User: What is the target, and where does the binder sit?

Advisor: It is a protein from the FCB group of bacteria with a cytochrome oxidase subunit II copper A binding domain. The site spans strands and neighboring loops, mixing hydrophobic patches with polar side chains and exposed backbone.

User: Here is the target sequence: MRSHIRFLLWGLILLGANGCPPALPPGPLRIQITGEEYTWQFRYPGPDGELQTDDDLTKPGEELHLPLGIEVEIELTSRDYIYTFALPHLDLHQVAVPDLTFALAFTPQTSGVFAFVGDQMCGFEHESLNGRVVVESPAAFVDWLAGP

And the starting minibinder, of 63 residues: GKIDVDRLSDDIVLRISTIDGEEREEVIDISGLSPDEANRKLVRAVKRTIREHPKDFAKQLKQ

A model of the two together, with the target as the first chain:
């Protein structure tokens, strides 16, 4: 029935607009994390899969979402002060230094909600440097990344 | 190479691990400094340490 095929193609277009198929390339997934004014900015690669391109996706530094089972490379830097960024559940930390980039590389192996912790080192504690890590299925991650 | 920063009271401990497995530690005294002054002092120390270990931090030195 040719009419059913045309209707299915129209429906697929609608599904593609709201829930793109969860197709993450094999890792590493590169995420840029930048410290500025006692906050973080998370920058994910867009559909082209590459950082620092026109389709990069910037998210507020309150929740870091990660895909389960996909290798992640966090590229950590700063626009003003030196900061530290830590993932206590993995016993990992790294420095964010102005004009330099340092890396954290790991593969999330447990889904769930964890914490990230930041510190400016030379002052008092800033609650805005802390937040949540959400490790979820690659499909859920892609849906989250494509959302508002 | 690896770099780590830790704070103990008015001391900031800067640690590096070289590619060859050597570990080096430098203590940076920030007593009496404002947060901004202490930050600038720490940033300078980190950048100096990286320049002193070019084989271990080649990626950072190529910016």
């Amino acid at each position: 029935m040719r009419s059913h095929i045309r209707f299915l193609l129209w429906g697929l277009i609608l599904l593609g607009a709201n829930g793109c198929p969860p197709a993450l390339p094999p890792g590493p997934l590169r995420i840029q994390i930048t410290g500025e004014e006692y906050t973080w900015q998370f920058r994910y690669p867009g559909p082209d899969g590459e950082l620092q391109t026109d389709d990069d996706l910037t998210k507020p530094g309150e929740e870091l979402h990660l895909p389960l089972g996909i290798e992640v490379e966090i590229e950590l830097t700063s626009r003003d002060y030196i900061y530290t960024f830590a993932l206590p559940h993995l016993d990992l930390h790294q420095v964010a230094v102005p004009d330099l980039t340092f890396a954290l590389a790991f593969t999330p192996q447990t889904s769930g909600v964890f914490a990230f912790v930041g510190d400016q080192m030379c002052g008092f504690e800033h609650e805005s440097l802390n937040g949540r890590v959400v490790v979820e299925s690659p499909a859920a991650f892609v849906d989250w990344l494509a959302g508002p | 190479g690896k770099i780590d920063v830790d704070r103990l009271s008015d001391d900031i401990v800067l640690r590096i691990s070289t590619i060859d497995g050597e570990e080096r530690e430098e203590v940076i005294d920030i007593s009496g400094l404002s947060p901004d002054e202490a930050n600038r002092k720490l940033v300078r120390a980190v950048k100096r340490t990286i320049r002193e270990h070019p084989k271990d931090f080649a990626k950072q030195l190529k910016q």

How do they meet?

Advisor: All structures and outcomes here are computed, from predictions assessed at the interface, rather than measured. The binder's first strand lies against target His93, Val95, Phe102 and Met121. Its first helix runs from target Gly123 past Cys122, Tyr81 and Ile82 to Val97 and Asp99, and its tail reaches target Leu100 and Thr101. This design is the initial template, meaning the best so far, and each candidate makes replacements in the current template.

User: What does Pro35Asp + Lys47Arg + Ile50Ala + Gln60Tyr do?

Advisor: It is predicted to bind much worse. Arg47 keeps the salt bridge to target Asp99, but Asp35 only grazes the target and Ala50 loses touch. Tyr60 gives up glutamine's hydrogen bond to the target Thr101 backbone and its packing against Leu100 and Phe102. Any of these could contribute.

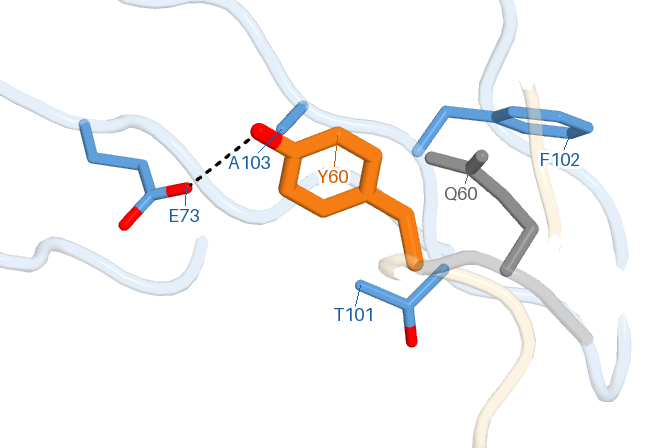
Gln60Tyr near target Thr101, Phe102 and Ala103, with the old side chain gray, the new one orange and target residues blue. Throughout, dashed lines are the polar contacts of just the one model drawn; some don't hold up in repeat predictions, and the text doesn't count them.

User: And Asn39Tyr + Leu42Ile?

Advisor: This is a far poorer predicted binder, with no reliable placement on the target. In the template, Asn39 hydrogen bonds to the target Ile82 backbone, and Leu42 rests against target Ile82 and Cys122. A bulky ring or altered branching may fit badly here.

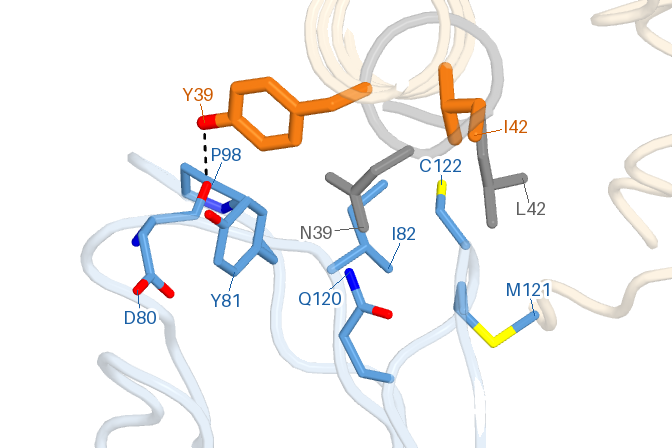
Asn39Tyr + Leu42Ile near target Tyr81, Ile82 and Cys122.

User: How about Ile3Trp + Ala38Lys?

Advisor: The pair is predicted to diminish binding. Trp3 still meets target Phe102 and adds Val95 and a backbone hydrogen bond with His93, while Lys38 stays against target Cys122. However, binder Asp4 loses target His93 and binder Val5 loses target Val95, so the large ring may disturb its neighbors.

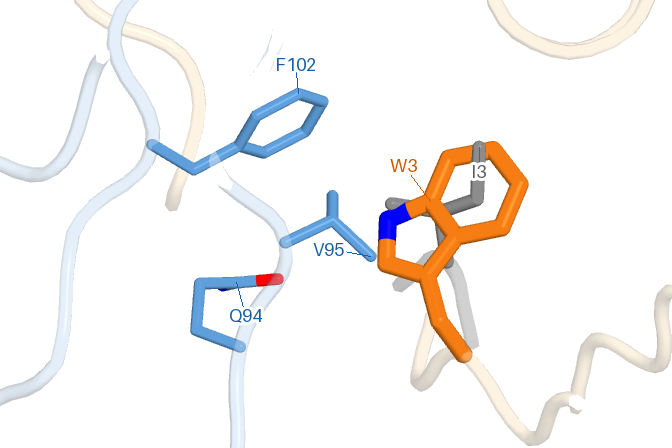
Ile3Trp beside target Gln94, Val95 and Phe102.

User: What happens with Ile3Thr + Phe57His?

Advisor: It is predicted to bind far worse, and its position is uncertain. Both original residues touch target Phe102, whose ring probably suits greasy partners better than these more polar ones.

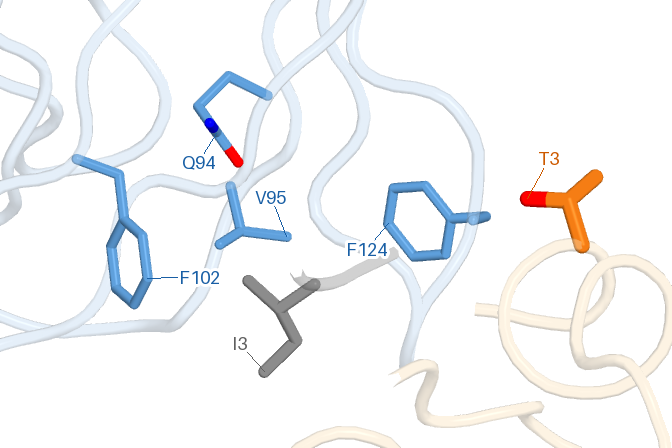
Ile3Thr overlaid on the template's pose, near target Val95 and Phe102.

User: And Pro35Trp alone?

Advisor: It is a poorer predicted binder. Proline touches target Gly123, whereas tryptophan spreads across target Tyr38, Tyr81, Cys122 and Phe124 and hydrogen bonds to Gln120. Yet binder Arg7 and Lys47 lose hydrogen bonds to the target backbone, and Leu42 leaves target Cys122. Local gains seem to cost fit elsewhere.

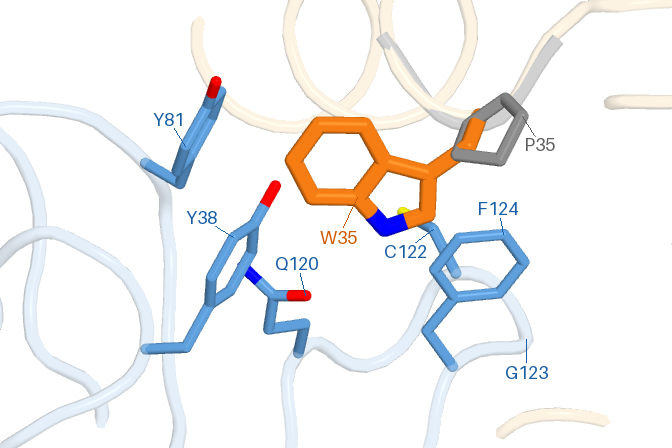
Pro35Trp among target Tyr38, Tyr81, Gln120 and Phe124.

User: What about Ile16Val + Val46Ile?

Advisor: This is predicted to bind better and becomes the template. Position 16 has no lasting target contact either way, and Ile46 meets target Val97 as valine does. Its extra carbon may fill that hydrophobic spot more fully, but the contacts don't explain the gain, and binder Lys47 even loses a hydrogen bond.

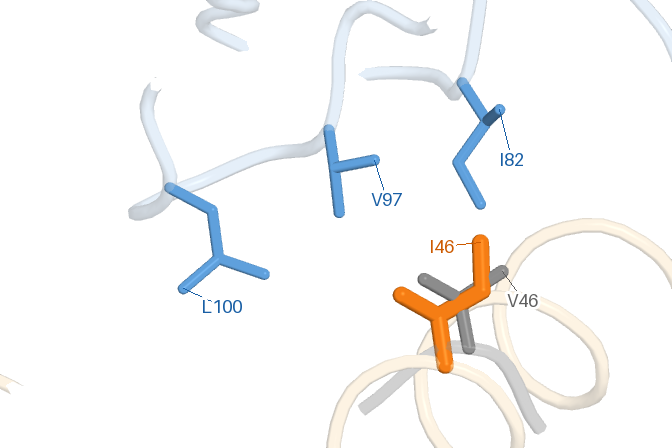
Val46Ile near target Ile82, Val97 and Leu100.

User: What does Asp4Asn + Asn39Tyr give?

Advisor: A much poorer predicted binder, without a dependable pose. Asp4, which hydrogen bonds to target His93, loses its charge, and Asn39 loses the amide that bonds to the target Ile82 backbone. Tyr39 again accompanies an uncertain pose, making it suspect, though it is not isolated.

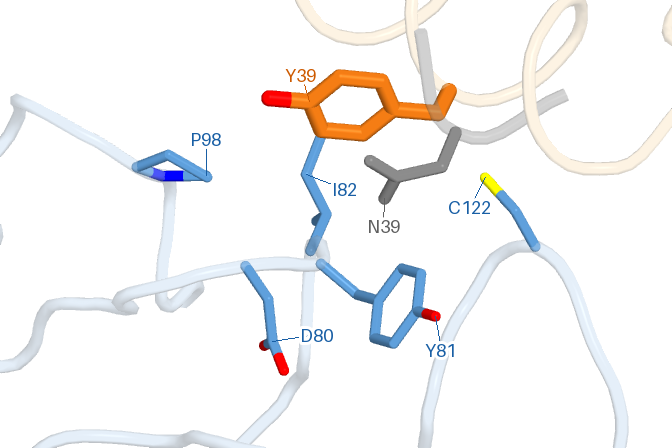
Asn39Tyr near target Tyr81, Ile82 and Cys122.

User: And Arg7Lys + Asp36Ser + Ala38Phe + Ile46Ser?

Advisor: These are predicted to diminish binding sharply, leaving no trustworthy placement. In the template, Arg7 hydrogen bonds to the backbone of target Met121 and Gly123, and Asp36 to target Tyr81. Lysine and serine may not reproduce those bonds, Phe38 may crowd target Cys122, and Ser46 offers little to hydrophobic target Val97.

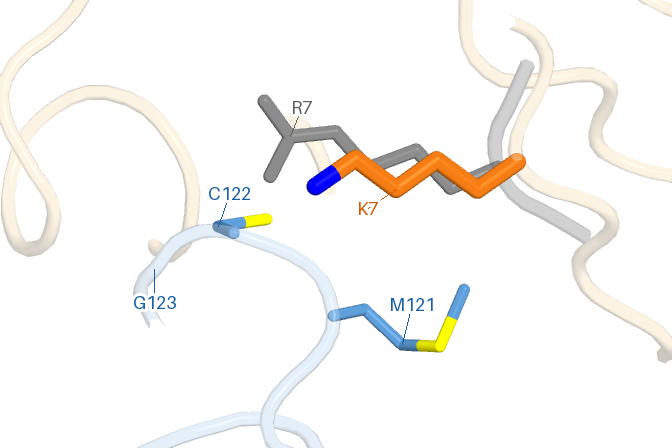
Arg7Lys overlaid on the template's pose, beside target Met121, Cys122 and Gly123.

User: How does Pro35Glu fare?

Advisor: It is predicted to boost binding and is carried forward. Proline only brushes target Cys122 and Gly123 in the template, while glutamate hydrogen bonds to target Tyr38, Tyr81 and Gln120. Its carboxylate apparently has the reach and chemistry to accept bonds from this polar cluster.

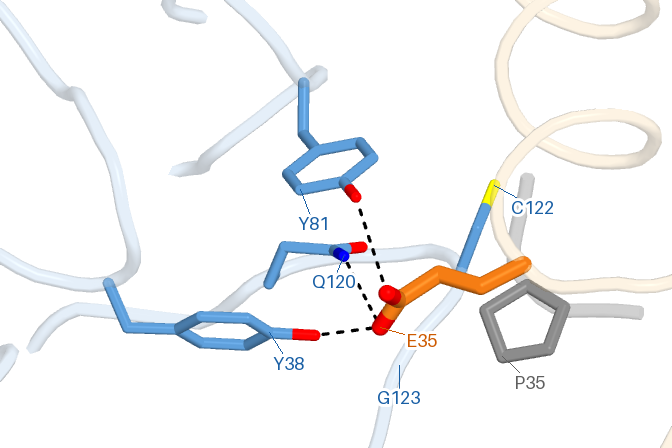
Pro35Glu with target Tyr38, Tyr81 and Gln120.

User: What about Val5Ile + Ile12Val + Glu35Lys + Gln63Ala?

Advisor: This candidate is predicted to bind worse. Ile5 adds contact with target Val95, but Val12 slips from the target and Ala63 loses the bond to the target Thr101 backbone. Lys35 still bonds to target Tyr38, but not to Tyr81 or Gln120, plausibly because it donates hydrogen bonds where glutamate accepts them.

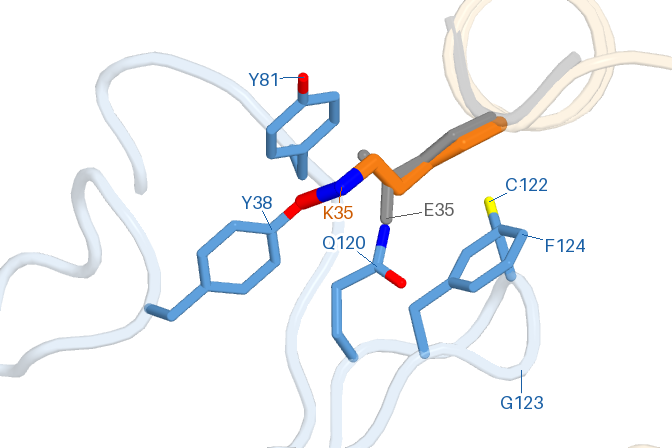
Glu35Lys near target Tyr38, Tyr81 and Phe124.

User: And Glu35Phe + Gln63Val?

Advisor: It is a far poorer predicted binder. Phe35 lies against target Tyr81 and Gln120 but cannot form glutamate's hydrogen bonds, and Val63 lets go of target Leu100 and Thr101. Binder Arg7 and Asp36 also lose bonds. The added hydrophobic contact seems not to compensate.

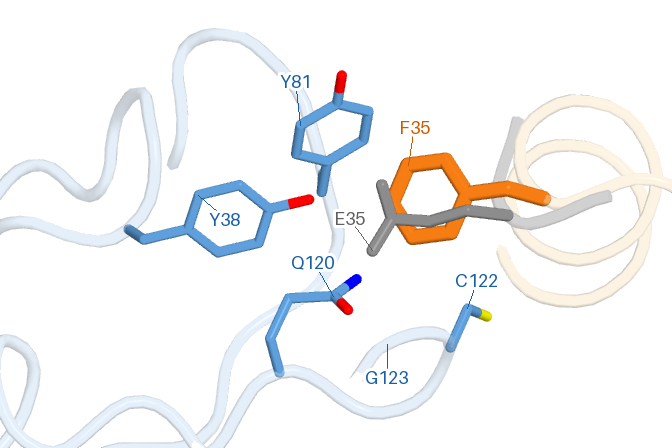
Glu35Phe near target Tyr81, Gln120 and Cys122.

User: What comes of Ile3Ala + Val5His?

Advisor: It is predicted to bind much worse, and the binder shifts. Ala3 no longer reaches target Phe102, His5 trades target Met121 for Phe124, and binder Asp4 and Arg7 lose their bonds to target His93 and Met121. The strand probably needs hydrophobic anchors to stay seated.

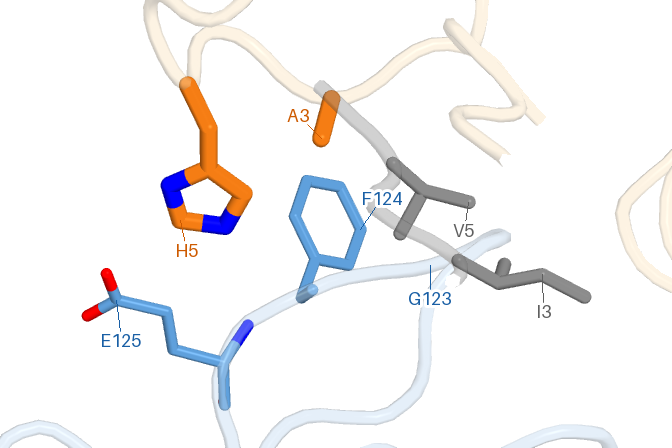
Ile3Ala + Val5His near target Gly123, Phe124 and Glu125, with the old binder overlaid on the new pose.

User: And Val5Leu by itself?

Advisor: It is predicted to diminish binding. Leucine keeps target Met121 and adds Val95, while binder Gln63 loses its bond to the target Thr101 backbone. The local contacts don't account for the decline.

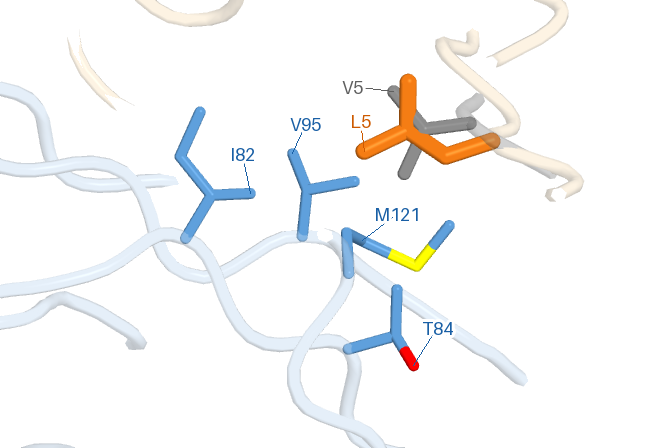
Val5Leu near target Val95 and Met121.

User: What about Val5Leu + Arg24Gln + Val43Leu + Ile50Val?

Advisor: This is a better predicted binder and becomes the template. Leu5 again spans target Val95 and Met121. Leu43 keeps target Ile82 but leaves Pro98, and binder Ile46 now also meets target Ile82. Position 24 stays off the interface and position 50 at its fringe. Since Val5Leu alone is unfavorable, the gain depends on its companions, perhaps through repacking around target Ile82.

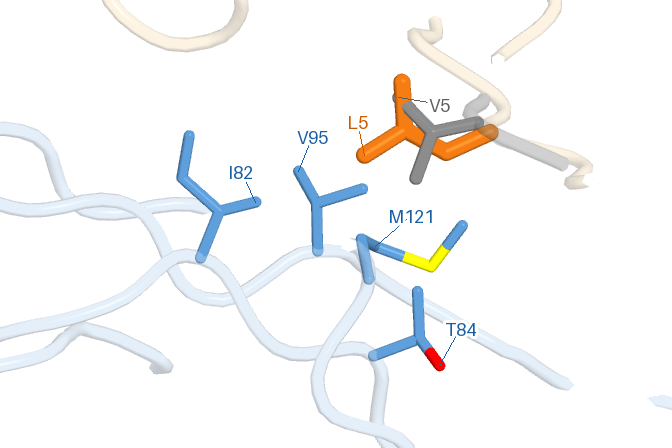
Val5Leu near target Ile82, Val95 and Met121.

User: What does Ile12Ala do?

Advisor: It is predicted to bind worse. Ile12, on the second strand, touches target Met121 in this template, and alanine appears too short to cover that hydrophobic side chain. Binder Glu35 also loses packing against target Tyr81.

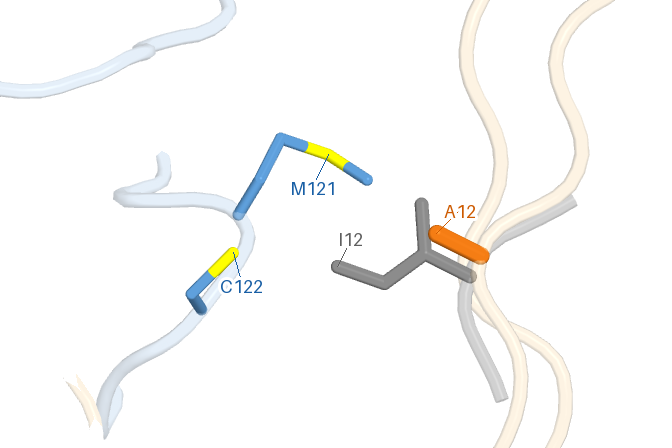
Ile12Ala near target Met121 and Cys122.

User: And Ile3Leu?

Advisor: It is predicted to bind about equally well, so the template stays. Leucine retains target Val95 but drops Phe102, suggesting that a similarly sized hydrophobic residue is tolerated.

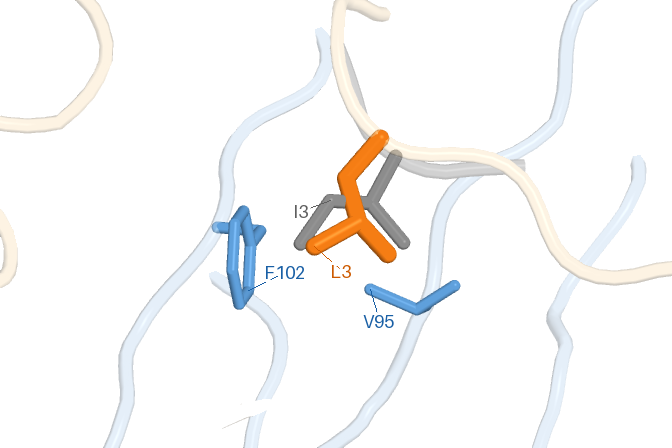
Ile3Leu beside target Val95 and Phe102.

User: How about Glu35Phe + Ala38Leu + Leu43Phe + Gln63Arg?

Advisor: These are predicted to diminish binding greatly. Leu38 keeps target Cys122 and Phe43 adds target Val97, but Phe35 forfeits glutamate's hydrogen bonds and Arg63 leaves target Thr101. Binder Asp36 loses its bond to target Tyr81, and Lys47 its salt bridge to target Asp99. Added bulk may unseat the helix.

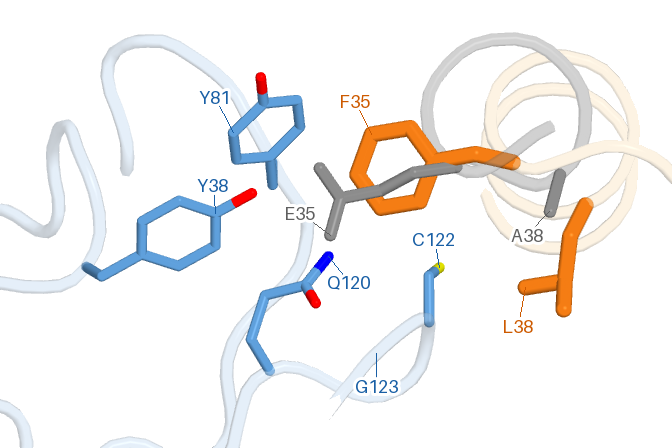
Glu35Phe + Ala38Leu near target Tyr81, Gln120 and Cys122.

User: And Asp4Pro + Arg7Gly?

Advisor: This is a much poorer predicted binder, and it sits differently. The hydrogen bonds to target His93, Met121 and Gly123 vanish, and binder Ile3 and Leu5 lose packing too. Proline and glycine lack the polar side chains and may also destabilize the strand.

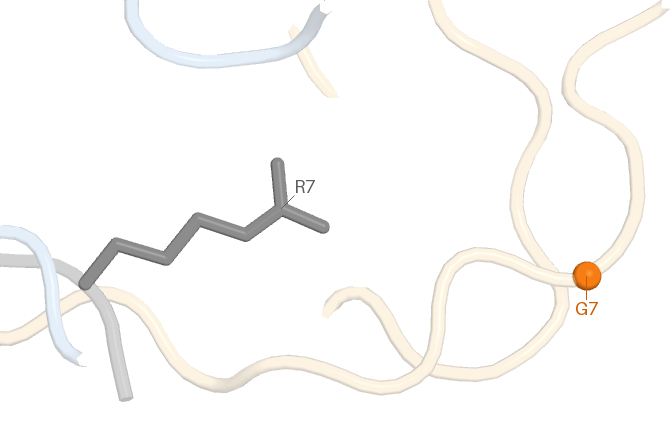
Arg7Gly with the old binder overlaid on the new pose, and no target residue near enough to draw.

User: What about Ile3Pro + Ala38Glu?

Advisor: It is predicted to bind far worse. Pro3 keeps target Phe102 but loses Val95. Glu38 stays against target Cys122, while binder Glu35 and Asp36 lose their bonds to target Tyr38 and Tyr81, respectively. Another negative charge may disturb these acidic neighbors, and proline may distort the strand.

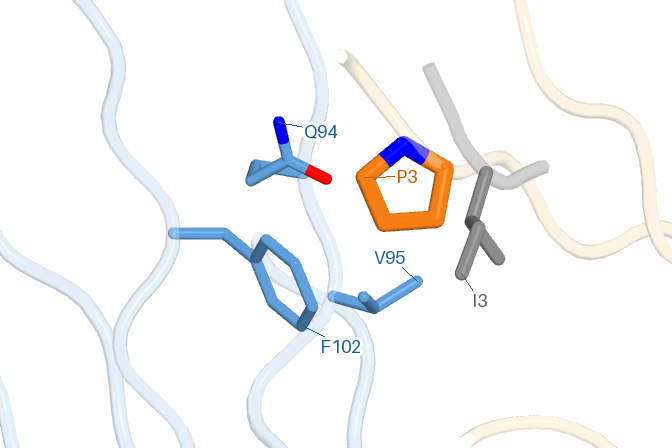
Ile3Pro near target Gln94, Val95 and Phe102.

User: Which design comes out best overall?

Advisor: The one carrying Val5Leu + Ile16Val + Arg24Gln + Pro35Glu + Val43Leu + Val46Ile + Ile50Val. It is predicted to bind far better than the start, with a confidently modelled interface.

Its sequence is: GKIDLDRLSDDIVLRVSTIDGEEQEEVIDISGLSEDEANRKLLRAIKRTVREHPKDFAKQLKQ

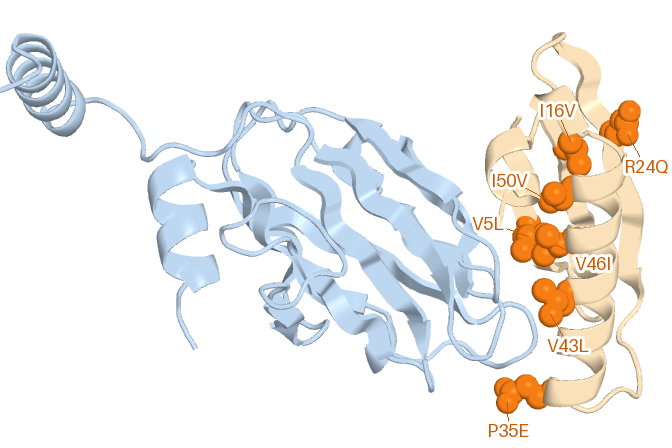
The final complex, with the target pale blue, the binder pale orange and side chains that differ from the start as orange spheres.

User: What does this target want from a binder?

Advisor: The predictions favor medium-sized aliphatic residues at binder positions 3, 5 and 12 against target Val95, Phe102 and Met121, and at 42, 43 and 46 around target Ile82, Val97 and Cys122. Binder Phe57 also covers target Phe102.

Among polar contacts, the clearest preference is glutamate at binder position 35, facing target Tyr38, Tyr81 and Gln120. The favored designs also keep Asp4 for target His93, Asp36 for target Tyr81 and Lys47 for target Asp99, with Arg7, Asn39, Gln60 and Gln63 bonding to target backbone. The evidence for these is less direct, because they change only alongside other replacements.

The predictions disfavor aromatics at binder position 35 and alanine at 12. More tentatively, they argue against bulk at 38 and 39, and against proline, glycine or polar substitutes for the first strand's anchors. Extra contact is a poor trade when it disrupts the surrounding hydrogen bonds.